# A nanobody against a LysR family regulator

The starting design is a 115-residue nanobody modelled against a mostly helical site on a LysR family transcriptional regulator from Burkholderiaceae.

Target: MASDPIPAPDKPLDLLDVALFVRAALLANVTAAGREFGVSAAVASARIAQLERQLGARLLHRTTRRISLTQDGEGPMAHADTLLSAAEAARAWGGRGRTVPYGGLQ

Starting nanobody: EVQLVESGGGLVQAGESLRLSCAASGSISSSPYMGWYRQPPGKQREGVAAILKSGRTDYAESVKGRFAISKANAKNTVYLQMNSLRPEDTAVYYCKVYRGGTDYWGQGTQVTVSS

Predicted complex (target, then binder):
Amino acid sequence: MASDPIPAPDKPLDLLDVALFVRAALLANVTAAGREFGVSAAVASARIAQLERQLGARLLHRTTRRISLTQDGEGPMAHADTLLSAAEAARAWGGRGRTVPYGGLQ
Amino acid sequence: EVQLVESGGGLVQAGESLRLSCAASGSISSSPYMGWYRQPPGKQREGVAAILKSGRTDYAESVKGRFAISKANAKNTVYLQMNSLRPEDTAVYYCKVYRGGTDYWGQGTQVTVSS
């Protein structure tokens, strides 16, 4: 019996990639977006590019003069809004049962 | 093309509140996001608050809990409520609306907070 390779599952979207995309668009600045998540501008740019490859579309214009949402980025922005809101809700639920010894409020 | 006019800036004392308005010449209901940005004296323009088409909001850490962005689609207007103002909030505040692949910016309104 000839073997049929089982296709690899599609790689899930990375929440950090999605968050960086949204934040870079909102701040109009990839470097600033990266700083908020503790990654370099180069890493932030690479992660946004990874998301673009997964979605098959350019989501941001990224020139030396501007960072802005492309028209193809409009749909993914709306879905990213929903995804990130759900992730925040899940995190808030998990935080209800933990003790926070000092600071660290979000 | 969208034209934006900010208003509501001024001189206030620390701890007071201001409300900025940004009136757009066209519909904002289809915009995937819009926001407020500020340029403090001698510094680069920085993001302050954004509101997505869904109504979800996002804020710079420095203003979280003090500022609130909102919009009224029927009035084509974006608002920034600024409470508990500090001298560090002194800046020119700009409205931005994204539409159809382009960011549109207002002319800016000055906010000055004295101690």

Numbering runs sequentially along each chain, not by an antibody scheme. All structures and shifts in binding are computed, and none is confirmed by measurement.

The nanobody's Tyr33, Tyr37, Ala50 and Leu52 gather around target Leu26. In CDR2, Arg56 forms salt bridges with target Asp81 and Glu88, and Asp58 forms one with target Arg23. In CDR3, Tyr98 lies against target Leu69 and Glu74. Each step changes the current lead, initially this design.

## The CDR2 and CDR3 contacts

Problem: Is binding preserved, improved or reduced with threonine in place of Arg56 and isoleucine in place of Tyr98?

Solution: Greatly reduced, the prediction says. No reliable pose emerges. Threonine cannot form Arg56's salt bridges, and isoleucine lacks the hydroxyl for Tyr98's hydrogen bonding to target Glu74 and the Leu69 and Thr70 backbone. Either loss could matter.

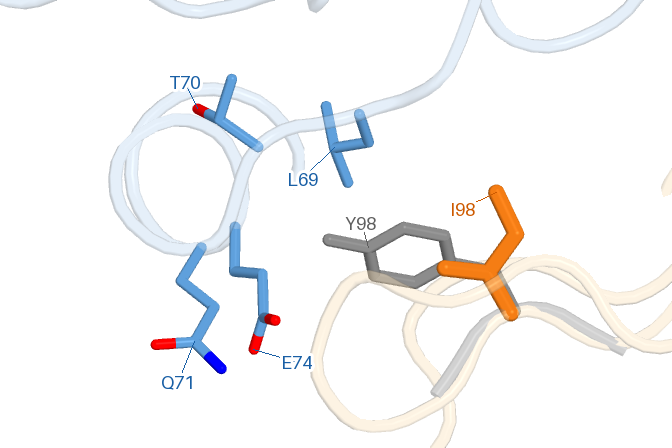
Isoleucine in place of Tyr98, overlaid on the earlier pose near target Leu69 and Glu74, with the old side chain gray, the new orange and target residues blue. Only one of the repeated predictions is pictured each time, with dashes for its possible hydrogen bonds; the discussion ignores those that don't recur across predictions.

Problem: Do tryptophan in place of Asp58, methionine in place of Tyr98 and threonine in place of Gly100 bring stronger binding?

Solution: No, predicted binding weakens sharply. The placement becomes uncertain. Tryptophan removes the charge paired with target Arg23, methionine removes Tyr98's hydroxyl, and threonine adds bulk where the backbone bonded to target Gln71.

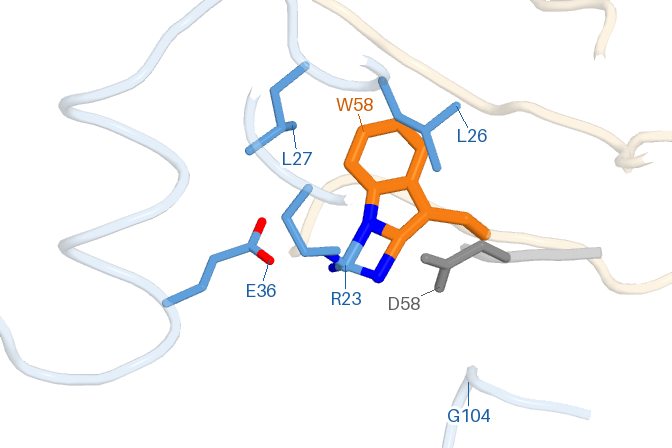
Tryptophan in place of Asp58, near target Arg23, Leu26 and Leu27.

Problem: What are tyrosine in place of Arg56 and alanine in place of Gly100 likely to do to binding?

Solution: Likely enhance it, and this becomes the current lead. Tyr56 trades the salt bridges for packing on target Leu84, while Ala100 gives up the Gln71 bond and only grazes the target. The backbones of binder Lys53 and Ser54 gain hydrogen bonds to target Asp81, and Ser54 also bonds to target Ser85. This closer CDR2 fit may outweigh the losses.

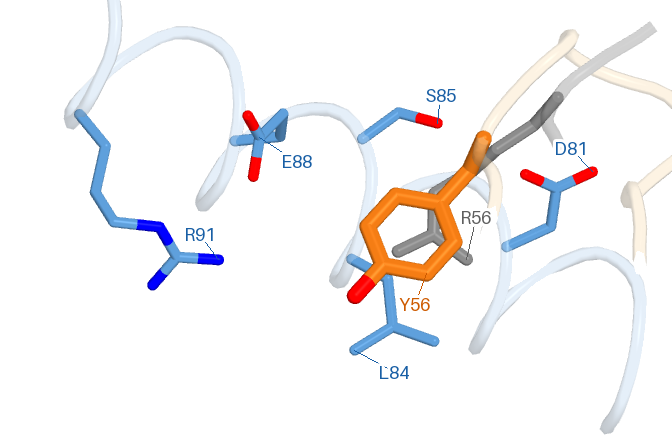
Tyrosine in place of Arg56, near target Asp81, Leu84 and Glu88.

Problem: What do isoleucine in place of Leu52 and valine in place of Tyr98 do to binding?

Solution: They severely impair modelled binding. No dependable pose remains. Leu52 rested on target Leu26 and Asp81, where isoleucine's earlier branching may fit poorly, and valine has neither Tyr98's reach nor its hydroxyl.

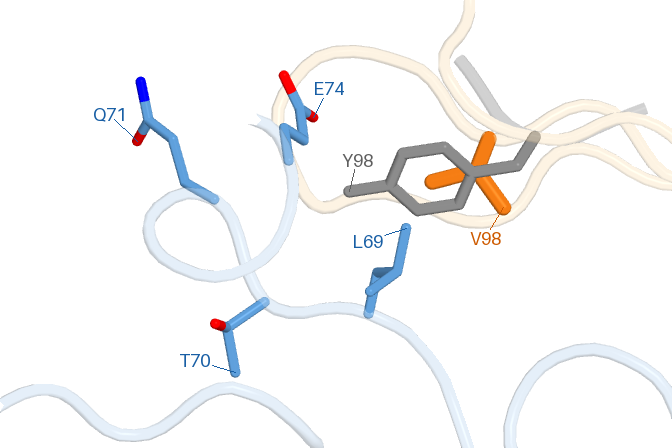
Valine in place of Tyr98, near target Leu69, Thr70 and Glu74.

Problem: Verdict on threonine in place of Ser54 and asparagine in place of Asp58?

Solution: Strongly detrimental, as predicted. The docking is unresolved. Threonine's extra methyl might disturb Ser54's bonds to target Asp81 and Ser85, while neutral asparagine cannot keep the salt bridge to target Arg23.

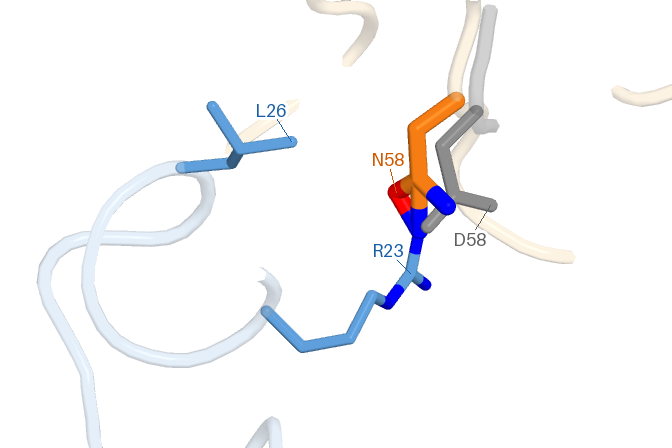
Asparagine in place of Asp58, near target Arg23 and Leu26.

## CDR1 and the surrounding loops

Problem: Could you tell me whether tyrosine in place of Pro32, arginine in place of Tyr56 and glycine in place of Ala100 improve affinity?

Solution: No, predicted affinity drops steeply. The pose is undetermined. Two changes restore starting residues, so this is the starting design with Tyr32 added. That suggests the large ring fits badly where proline touched target Leu69.

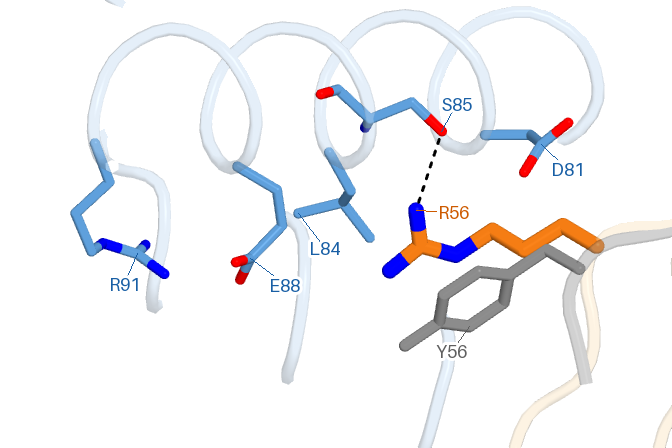
Arginine in place of Tyr56, near target Asp81, Leu84 and Glu88.

Problem: Is binding preserved, improved or reduced with threonine in place of Pro32 and phenylalanine in place of Tyr33?

Solution: Improved in the prediction, making this the current lead. Position 32 moves from target Leu69 to Met77, which binder Leu52 now also touches. Phe33 loses contact with target Ala25 but keeps Leu26 and Leu69, nonpolar neighbours that plausibly suit a ring without a hydroxyl.

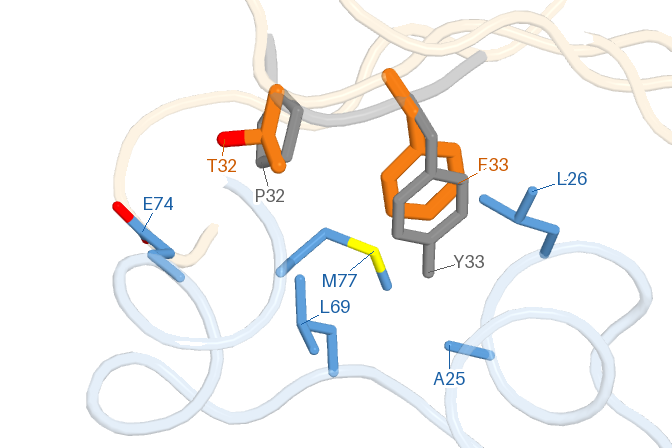
Threonine in place of Pro32 and phenylalanine in place of Tyr33, near target Leu26, Leu69 and Met77.

Problem: Do asparagine in place of Thr32 and tryptophan in place of Phe33 bring stronger binding?

Solution: No, computed binding weakens. Trp33 adds target Met77 to its contacts, but polar Asn32 leaves that residue and finds no lasting partner. Binder Tyr98 also loses its bonds to the target backbone.

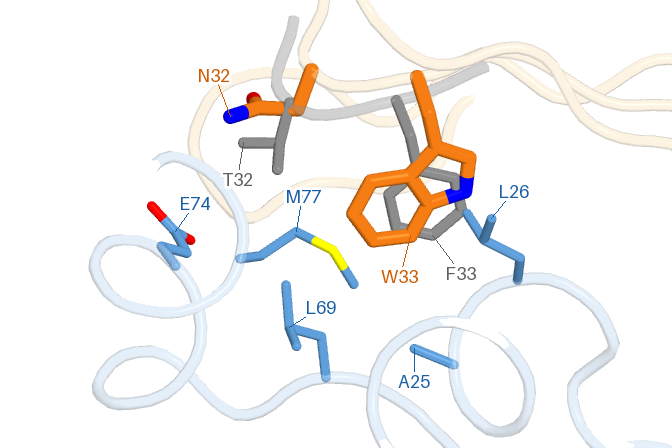
Asparagine in place of Thr32 and tryptophan in place of Phe33, near target Leu26, Leu69 and Met77.

Problem: What are tyrosine in place of Phe33, glycine in place of Lys53 and threonine in place of Tyr56 likely to do?

Solution: Likely diminish binding greatly. No convincing pose appears. Earlier leads tolerated Tyr33, so suspicion falls on CDR2. Glycine may loosen the backbone that bonds to target Asp81, and threonine removes the ring lying on target Leu84 and Glu88.

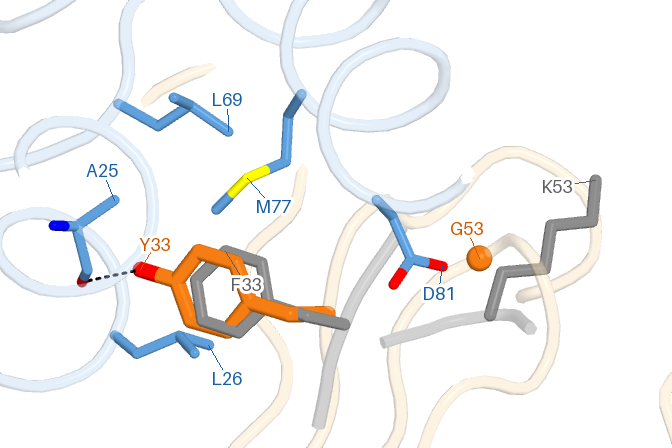
Tyrosine in place of Phe33 and glycine in place of Lys53, near target Leu26, Leu69 and Asp81.

Problem: What do asparagine in place of Tyr59 and tyrosine in place of Gly101 do to binding?

Solution: They impair predicted binding. Asn59 keeps the backbone bond to target Arg23, while Tyr101 swaps a backbone bond to target Glu74 for packing there and on Gln71. The pose shifts, perhaps to accommodate that ring. Binder Thr32 reaches Glu74, but Phe33 leaves target Leu69 and Tyr98 loses its bonds to the target backbone.

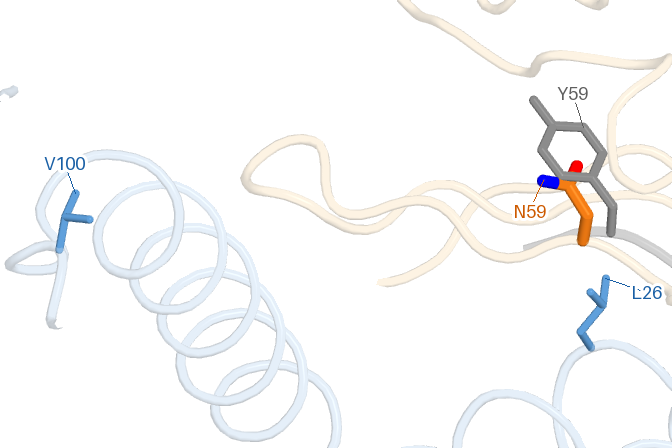
Asparagine in place of Tyr59, with target Leu26 and Val100.

## Around target Leu26 and Glu74

Problem: Verdict on tyrosine in place of Thr32, phenylalanine in place of Leu52 and threonine in place of Tyr56?

Solution: Highly detrimental in the model. The binder finds no settled position. Thr32 and Leu52 both touched target Met77, where two rings may be too crowded, and Tyr56's packing surface is cut back.

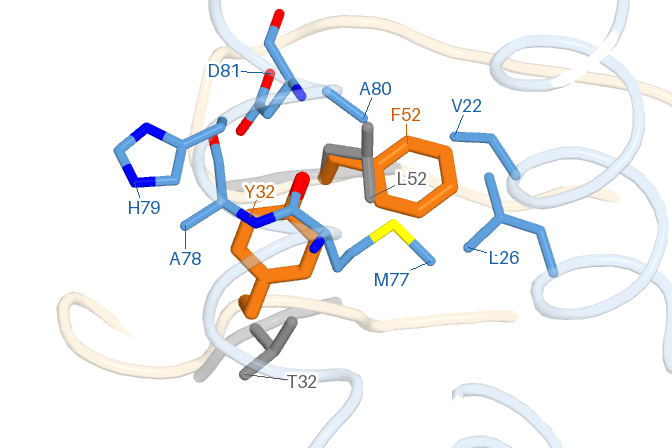
Tyrosine in place of Thr32 and phenylalanine in place of Leu52, overlaid on the earlier pose near target Leu26, Met77 and Asp81.

Problem: Would you say serine in place of Phe33 and serine in place of Asp58 improve affinity?

Solution: No, expected affinity drops sharply. Ser33 leaves target Leu69 and scarcely reaches Leu26. Ser58 touches target Arg23 without a salt bridge, and binder Tyr59 loses its bond there. Binder Tyr56 moves from target Glu88 toward Val22 and Arg23. Two such small side chains probably leave the interface underfilled.

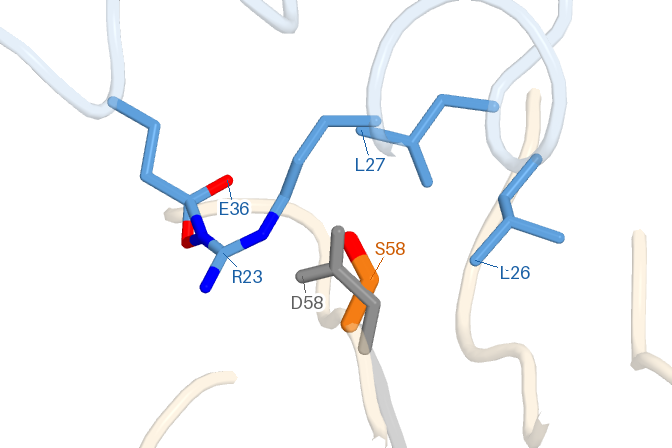
Serine in place of Asp58, near target Arg23, Leu26 and Leu27.

Problem: Is binding preserved, improved or reduced with valine in place of Ala50, threonine in place of Ser54 and methionine in place of Gly101?

Solution: Greatly reduced, by prediction. The pose is too uncertain to reveal why. Each change adds bulk at a contact: position 50 with target Leu26, 54 with Asp81 and 101 with Glu74.

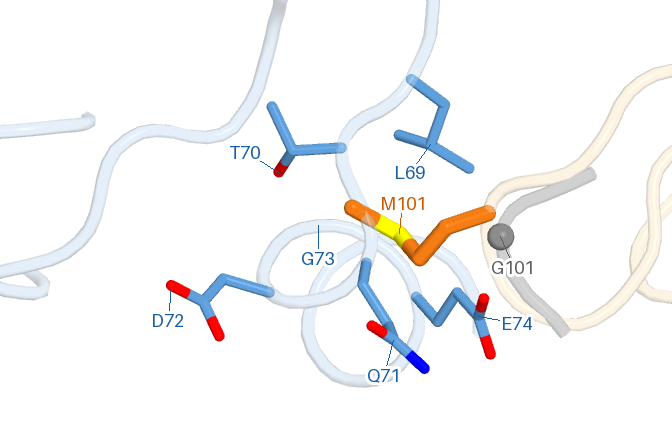
Methionine in place of Gly101, overlaid on the earlier pose near target Gln71 and Glu74.

Problem: Do methionine in place of Phe33, glutamate in place of Ala50 and tyrosine in place of Asp103 bring stronger binding?

Solution: No, modelled binding weakens greatly. No trustworthy pose results. Glutamate would put a charge against nonpolar target Leu26, just as Phe33's ring is removed from it. Asp103 only brushed target Ser68.

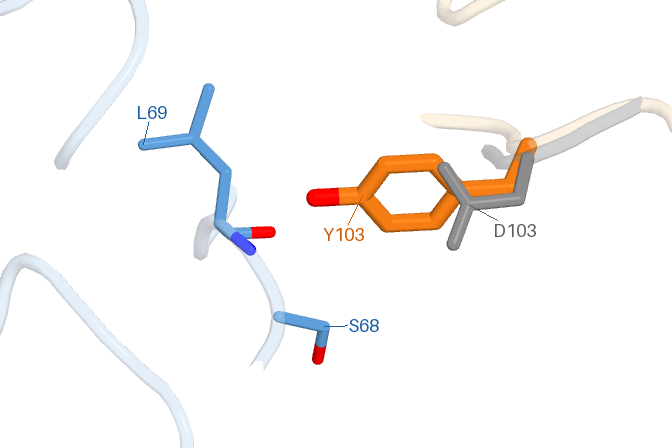
Tyrosine in place of Asp103, overlaid on the earlier pose near target Ser68 and Leu69.

Problem: What are valine in place of Tyr59, isoleucine in place of Tyr98 and asparagine in place of Gly101 likely to do?

Solution: Likely diminish binding sharply. The placement is again unclear. Positions 59 and 101 bonded to the target through their backbones, so losing Tyr98's side-chain contacts is a plausible cause, though it is not isolated.

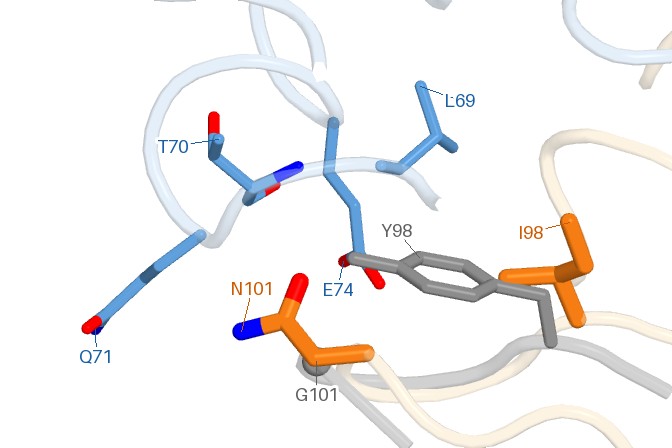
Isoleucine in place of Tyr98 and asparagine in place of Gly101, near target Leu69, Gln71 and Glu74.

Problem: What do tryptophan in place of Phe33, arginine in place of Leu52 and serine in place of Tyr56 do to binding?

Solution: They badly impair computed binding. No clear pose survives, although one did with Trp33 earlier. Arginine brings charge between target Leu26 and Met77, and serine is probably too short to cover target Leu84.

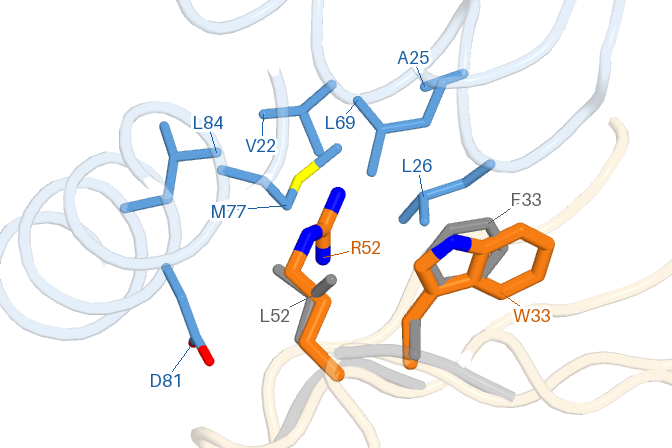
Tryptophan in place of Phe33 and arginine in place of Leu52, overlaid on the earlier pose near target Leu26, Met77 and Asp81.

Problem: Verdict on leucine in place of Thr32, arginine in place of Ser54 and leucine in place of Asp58?

Solution: Beneficial in the prediction, and this becomes the current lead. Leu32 extends from target Met77 to Glu74 and Ala78. Arg54 keeps the backbone bond to target Asp81 and bonds to Thr82 instead of Ser85. Leu58 trades the salt bridge for packing on target Val22, Arg23, Leu26 and Leu27, and binder Tyr56 gains contact with Asp81. The broader packing apparently outweighs losing Phe33's contact with target Leu69 and Tyr98's bonds to the target backbone.

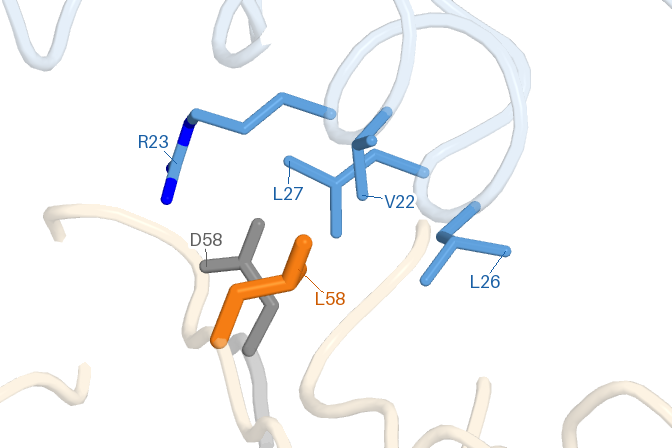
Leucine in place of Asp58, near target Val22, Arg23, Leu26 and Leu27.

## The whole interface

That last lead is the best design overall, with predicted binding far better than the start's. It carries forward Leu32, Phe33, Arg54, Tyr56, Leu58 and Ala100.

Final nanobody: EVQLVESGGGLVQAGESLRLSCAASGSISSSLFMGWYRQPPGKQREGVAAILKRGYTLYAESVKGRFAISKANAKNTVYLQMNSLRPEDTAVYYCKVYRAGTDYWGQGTQVTVSS

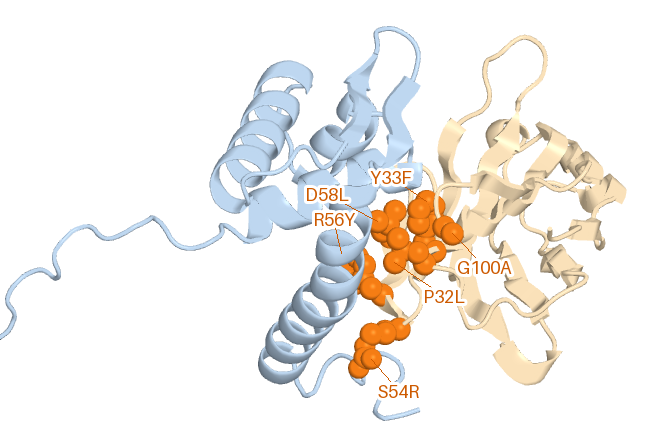
The final complex, with the target pale blue, the binder pale orange and side chains that differ from the start as orange spheres.

Since changes came in groups, individual preferences remain inferences. The predictions favor nonpolar cover for target Leu26 and its neighbours: a ring at binder position 33, small alanine at 50, and leucine at 32, 52 and 58. Along the target helix carrying Asp81, they favor tyrosine at 56 and backbone hydrogen bonds from CDR2, with arginine at 54 reaching Thr82. Near target Glu74, they favor keeping Tyr98 and Gly101.

They disfavor tyrosine at 32, charge at 50 or 52, threonine at 54, small polar residues at 33 or 56, and aliphatic replacements for Tyr98. The starting salt bridges appear dispensable when close packing takes their place.